A minibinder for the sheet face of a SnoaL-like protein

The surface covered by this binder was a broad face of beta strands, bordered by short loops, on a SnoaL-like domain-containing protein from Actinomycetes. It offered a stretch of aliphatic side chains, an accessible tryptophan, and a scattering of polar and charged groups. The binder was a 63-residue miniprotein with three helices. Nothing here was measured: the structures were predicted, and every statement about binding was inferred from them.

Target sequence: MTKQQVISRPRGLINHRSTGSSPNSGAHRLYKRWITELWAGRRVAGELVAPDFVGHWPTRDVRGPDGLQAEVDRMHLALKELAFVLEVGPVVDGDMIAARWIATGAGEGGPVRYTGNDLLRVADGKIVEYWSGATRS

Starting binder sequence: MKDYEKFKILLKLLLPNASDEEIKEEADKFESKFKRNKNGKEVRKRFIKLLYVIYLIYKKQKQ

The predicted pose of the binder on its target:
Amino acid sequence: MTKQQVISRPRGLINHRSTGSSPNSGAHRLYKRWITELWAGRRVAGELVAPDFVGHWPTRDVRGPDGLQAEVDRMHLALKELAFVLEVGPVVDGDMIAARWIATGAGEGGPVRYTGNDLLRVADGKIVEYWSGATRS
Amino acid sequence: MKDYEKFKILLKLLLPNASDEEIKEEADKFESKFKRNKNGKEVRKRFIKLLYVIYLIYKKQKQ
Repeated sequence: MTKQQVISRPRGLINHRSTGSSPNSGAHRLYKRWITELWAGRRVAGELVAPDFVGHWPTRDVRGPDGLQAEVDRMHLALKELAFVLEVGPVVDGDMIAARWIATGAGEGGPVRYTGNDLLRVADGKIVEYWSGATRS
Repeated sequence: MKDYEKFKILLKLLLPNASDEEIKEEADKFESKFKRNKNGKEVRKRFIKLLYVIYLIYKKQKQ
């Protein structure tokens, strides 16, 4: 039985609160790898998302690191030279991350361009939930 | 204004090429997921705030 009466001190807990969303916060670093490594096709999903990760795509949920990696791989197979760049953000508020990105690639009918708004939730240093919203431009 | 309506407005601002029907479909997909999530109403409120910040930055970049 571990009793931690001292850890309930309001002043100490307050001082450990994130003082804001600095550009170098853990969430900022996670999102940078999300957009520049994972969605570039690197096999890093297991390093970035929790085992119980859920990604909400328009027609289905994608679950776990293997599910996420498979979805990224599918997009790269469907679109040659698929590339993502960050247009706005990331913006972090507590455990939530938002950003706007642009993706370009080569489809069957020629070049394609998508814009999207990423919404992610972080817990224990890992991405645990993602809401997809992408539109072809 | 209700949060669902705010969310639709933000989606339209961030997806200007989408039709009103496409925006409604996207908003309804998110709403269904928010309602099934234990903290879904709070998640939606926080996303609305974050998406608004994204929009403000986006708009300034287009000046």

In the starting model, binder helix 3 lay across target residues V88, V91, M96, A98 and L119. Helix 2 reached the target's H56, P58 and W131, while helix 1 and the loop after it met the target's R100, N117 and T135. Each trial mutated the best design so far and was compared with it.

Trial 1 changed K to Q at position 33, in helix 2, and predicted affinity increased greatly. The lysine had rested against target H56 and hydrogen-bonded to the backbone of H56 and W57. Glutamine instead lay along target H56, W57 and P58 and bonded to the backbone of S132. Nearby, binder E26 gained a hydrogen bond to target T135, and binder F30 met target S132 and G133, although binder I54 lost touch with target V91. The shorter, neutral side chain probably let helix 2 settle more closely against the sheet. Q33 was carried forward.

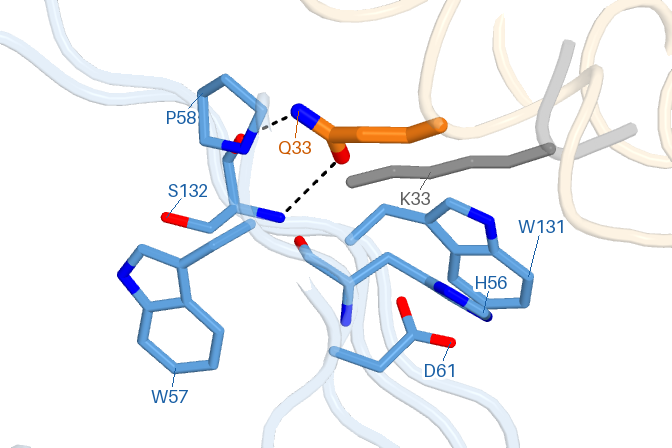
K to Q at position 33, with the old side chain in gray, the new one in orange, and target H56, W57, P58, D61, W131 and S132 in blue. Each close-up shows one of several predicted models, with close polar atoms joined by dashes; only those that persist from model to model count as bonds in the text.

In trial 2, Q to R at position 33 decreased predicted affinity. Arginine kept the glutamine's contacts, including the bond to target S132, and also reached W131. However, binder K29, F30 and Y58 lost their packing against target P58, S132 and R100, respectively. As with lysine, a long cationic side chain seemed to fit here only at a cost to the rest of the interface. Glutamine stayed.

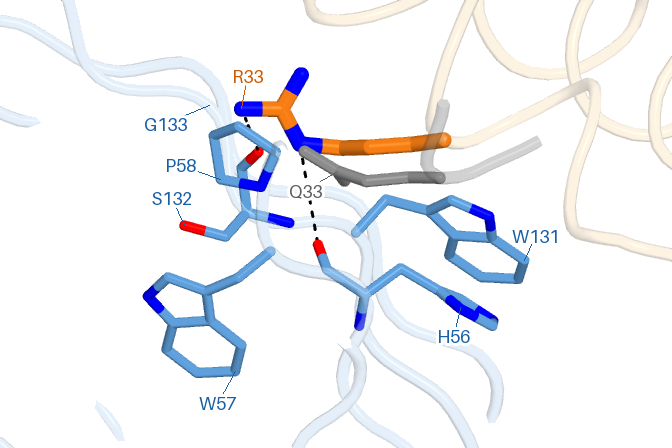
Q to R at position 33, beside target H56, W57, P58, W131 and S132.

Trial 3 mutated R to N at position 36, also in helix 2, and brought a large decrease in predicted affinity. The arginine had hydrogen-bonded to the backbone of target W57, P58 and R60, leaned on R60, and formed a salt bridge with D61. Asparagine made no lasting contact, and the bond from binder S32 to the target P58 backbone disappeared too. It presumably lacked both the reach and the charge to hold this edge of the site, so R36 was retained.

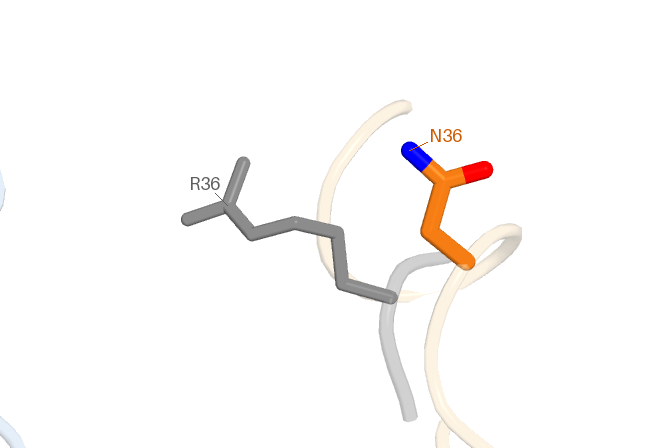
R to N at position 36, with the old binder laid onto the new pose and no target residue near enough to draw.

With F to K at position 30 in trial 4, predicted affinity was essentially unchanged. The helix 2 phenylalanine had covered target W131, S132 and G133. Lysine traded that packing for a hydrogen bond to the S132 backbone, and binder Q33 added one to the backbone of target H56. The polar gains may have offset the loss of the ring. The mutation was not adopted.

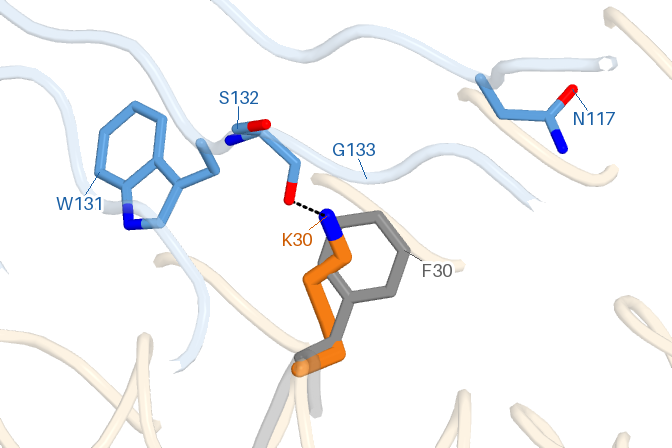
F to K at position 30, with target N117, W131, S132 and G133.

Trial 5, K to I at position 29, also left predicted affinity about level. Either side chain reached from helix 2 to target P58, while small gains and losses occurred around it. This contact seemed to need only some side-chain surface against the proline, with little regard to charge. The best design so far kept its lysine.

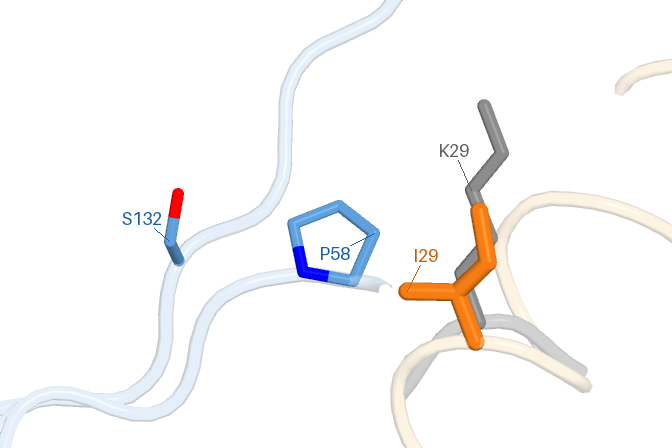
K to I at position 29, near target P58 and S132.

Trial 6 changed L to K at position 50, in helix 3. Predicted affinity decreased sharply. Leucine had sat among target V91, D93 and A98, but the lysine variant could not be placed reliably on the target, so its contacts were unknown. A likely cause was the cost of stripping water from a charged group in a mostly nonpolar patch. L50 remained.

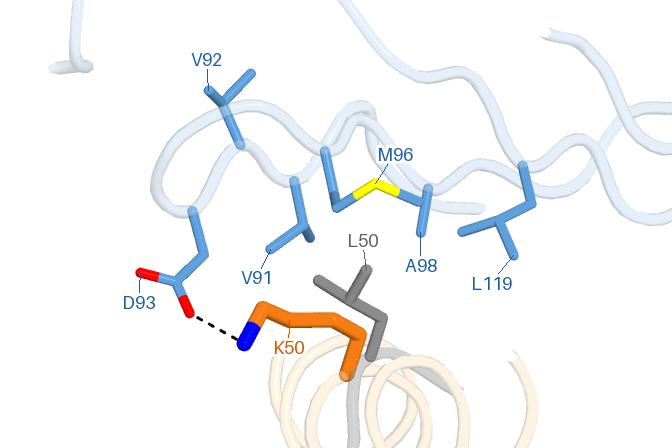
L to K at position 50, with target V91, D93, M96, A98 and L119.

In trial 7, Y to E at position 58 made little difference to predicted affinity. Toward the end of helix 3, the tyrosine had lain against target E87, V88 and R100. Glutamate still touched V88 and formed a salt bridge with R100, but it also brought its negative charge close to E87. Attraction and repulsion plausibly cancelled, a reminder to look at all the neighbors of a new charge. The tyrosine was kept.

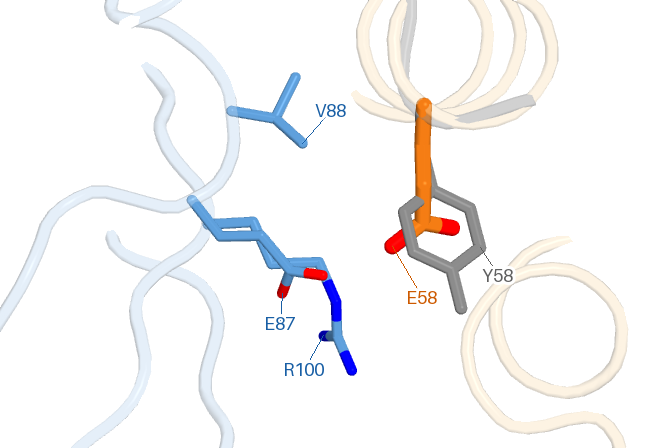
Y to E at position 58, beside target E87, V88 and R100.

Trial 8 mutated Q to F at position 33, and predicted affinity decreased. The ring stayed against target H56 but met E129 and W131 in place of W57 and P58, and it could not make the glutamine's bond to S132. Binder E26 and S32 also lost their hydrogen bonds to the target. Added packing elsewhere apparently did not repay these polar losses, and the mutation was dropped.

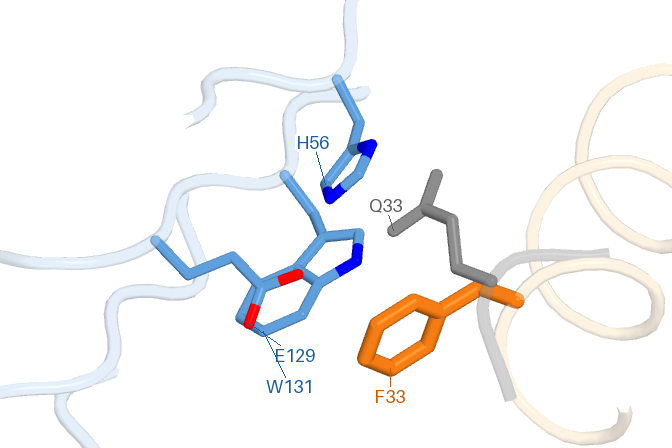
Q to F at position 33, with the old binder laid onto the new pose, near target H56, E129 and W131.

Trial 9 introduced L to A at position 14, in helix 1, with a resulting decrease in predicted affinity. Leucine had pressed against target R100 and hydrogen-bonded to it through its own backbone. Alanine held neither contact, and binder I54 and Y58 also came away from R100. The leucine may therefore have helped position that arginine for helix 3 as well. It was left in place.

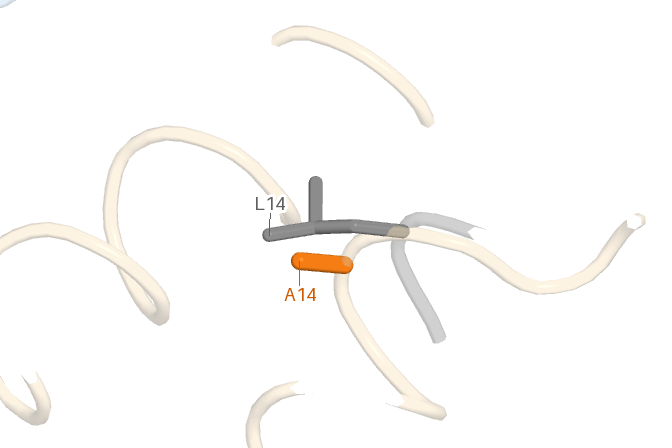
L to A at position 14, with the old binder laid onto the new pose and no target residue within drawing range.

When trial 10 changed F to Y at position 47, predicted affinity decreased. In helix 3, phenylalanine had contacted target N117 and L119, whereas tyrosine kept only L119. The added hydroxyl found no hydrogen-bond partner on the target, and it may have displaced the ring or been costly to bury. F47 was retained.

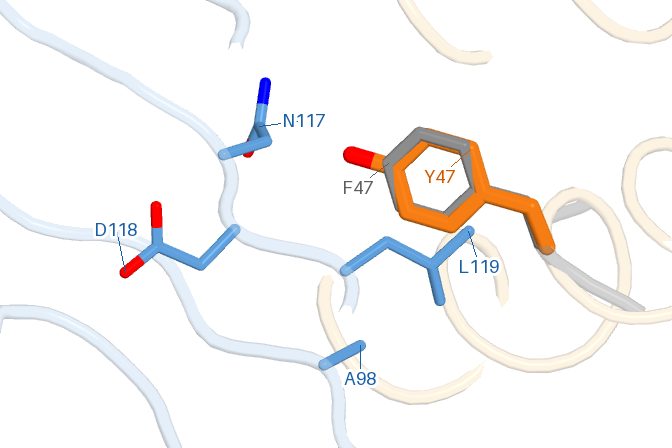
F to Y at position 47, among target A98, N117, D118 and L119.

Trial 11 combined R to Q at position 46 with I to T at position 54, both in helix 3, and predicted affinity decreased greatly. The arginine had formed a salt bridge with target D95, bonded to the backbone of D93 and rested on M96. Glutamine merely grazed M96. The isoleucine had spanned target V88, A98, A99 and R100, of which threonine reached only V88. Since polar anchoring and nonpolar coverage shrank together, the loss could not be assigned to either mutation alone. Neither was kept.

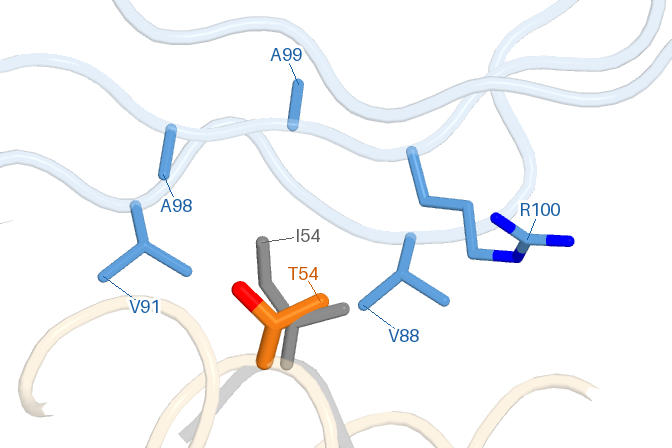
I to T at position 54, with target V88, V91, A98, A99 and R100.

In trial 12, Q to L at position 33 decreased predicted affinity. Leucine preserved the packing against target H56, W57 and P58 and added W131, but it had no polar group for the S132 backbone. That bond could not be the whole explanation, because arginine had made it and still fallen short. Taken together, the variants suggested that this site favored glutamine's combination of moderate size, neutrality and hydrogen bonding, and Q33 stayed.

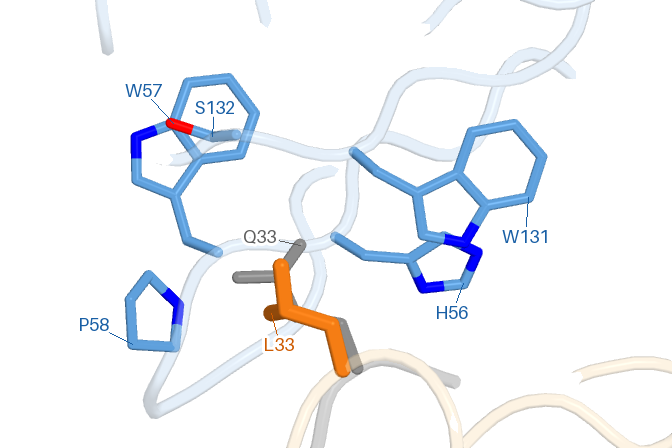
Q to L at position 33, beside target H56, W57, P58, W131 and S132.

Trial 13 changed L to E at position 51, and the decrease in predicted affinity was large. This helix 3 leucine had touched only target N117, yet the glutamate variant had no dependable binding arrangement. So modest a contact did not explain the size of the effect. The charge may have been poorly tolerated at the interface or between the binder's own helices. The mutation was discarded.

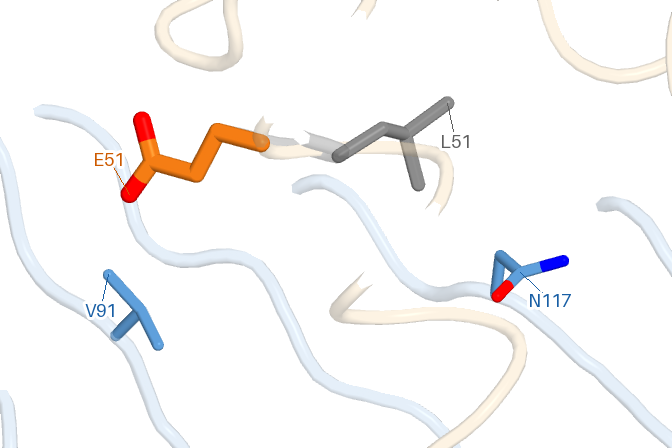
L to E at position 51, with the variant laid onto the earlier design's pose, near target V91 and N117.

Trial 14 mutated E to Q at position 22, in helix 2, and predicted affinity increased. Glutamate had made no persistent contact, whereas glutamine lay against target T135 and hydrogen-bonded to the backbone of R136. An amide can donate a hydrogen bond where a carboxylate cannot, which may explain the gain. Binder E26 also picked up target N117 and G133, while target R100 gained a contact with binder L15 and lost some others. Q22 joined Q33 in the best design so far.

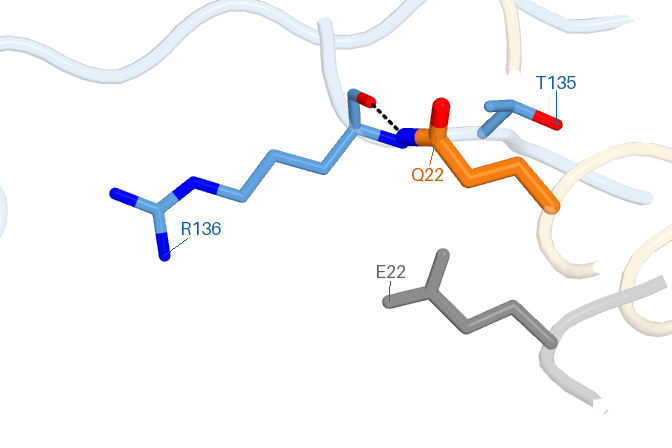
E to Q at position 22, next to target T135 and R136.

Trial 15 paired K to N at position 29 with N to S at position 37, giving an increase in predicted affinity. Binder N29 rested on target P58 as the lysine had. In the loop after helix 2, binder S37 kept the asparagine's hydrogen bond to target H56 and added one to W131. Elsewhere, binder L14 regained its backbone bond to target R100, and binder E26 switched its bond from target N117 to the A134 backbone. The serine's new bond was a plausible contributor, but neither mutation was tested alone. Both were carried forward.

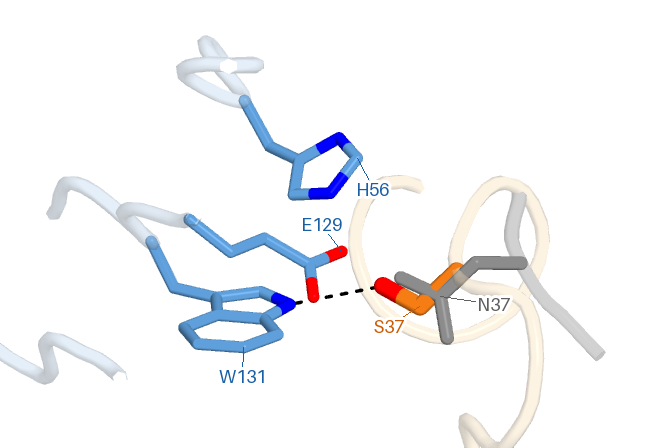
N to S at position 37, with target H56, E129 and W131.

After F to L at position 7 in trial 16, predicted affinity held roughly steady. Neither residue at this helix 1 position engaged the target, which was consistent with the result, although binder F47 lost contact with target N117 and D118. The mutation was not adopted.

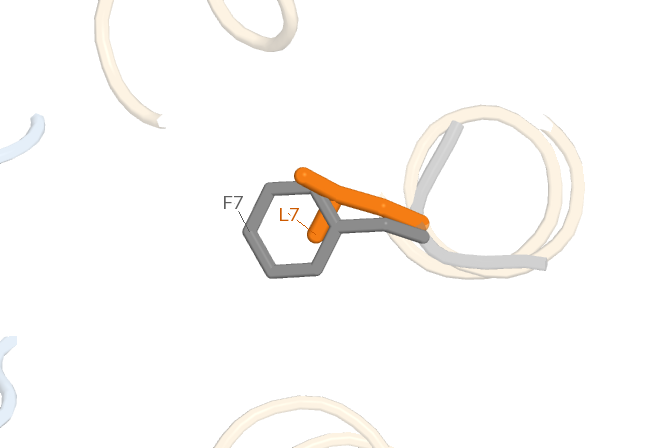
F to L at position 7, with no target residue close enough to appear.

The best design overall came from trial 15. It carried E to Q at position 22, K to N at position 29, K to Q at position 33 and N to S at position 37. Its predicted affinity was greatly increased over the start, and its interface was modelled with confidence.

Final binder sequence: MKDYEKFKILLKLLLPNASDEQIKEEADNFESQFKRSKNGKEVRKRFIKLLYVIYLIYKKQKQ

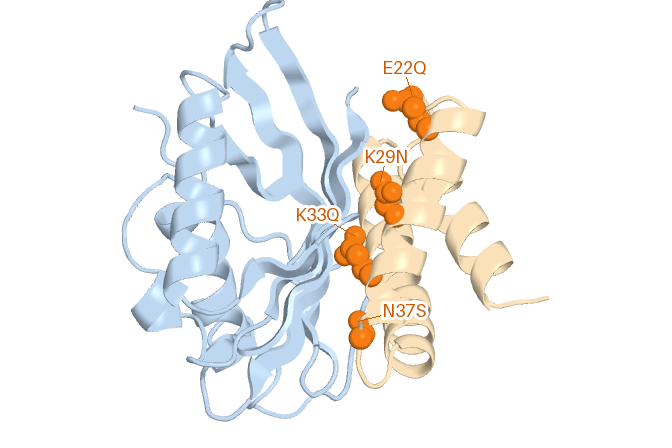
The whole final complex, with the target in pale blue, the binder in pale orange, and side chains that differ from the start as orange spheres.

Against this target, the predictions favored a nonpolar face on binder helix 3, with F47, L50, L51 and I54 covering the sheet around target V88, V91, A98, N117 and L119, and with binder L14 against target R100. At the margins they favored long, positive side chains near acidic residues and open backbone: binder R36 by target D61, and probably binder R46 by target D95, although R46 and I54 were only mutated together. Along helix 2 and the following loop they favored neutral hydrogen bonders, namely glutamine at positions 22 and 33 and possibly serine at 37.

The predictions disfavored charge at binder positions 50 and 51, a ring hydroxyl at 47, short replacements at 14 and 36, and cationic or purely nonpolar residues at 33. Positions 7, 29, 30 and 58 tolerated the substitutions tried, which made them the likeliest places to vary the binder without decreasing predicted affinity.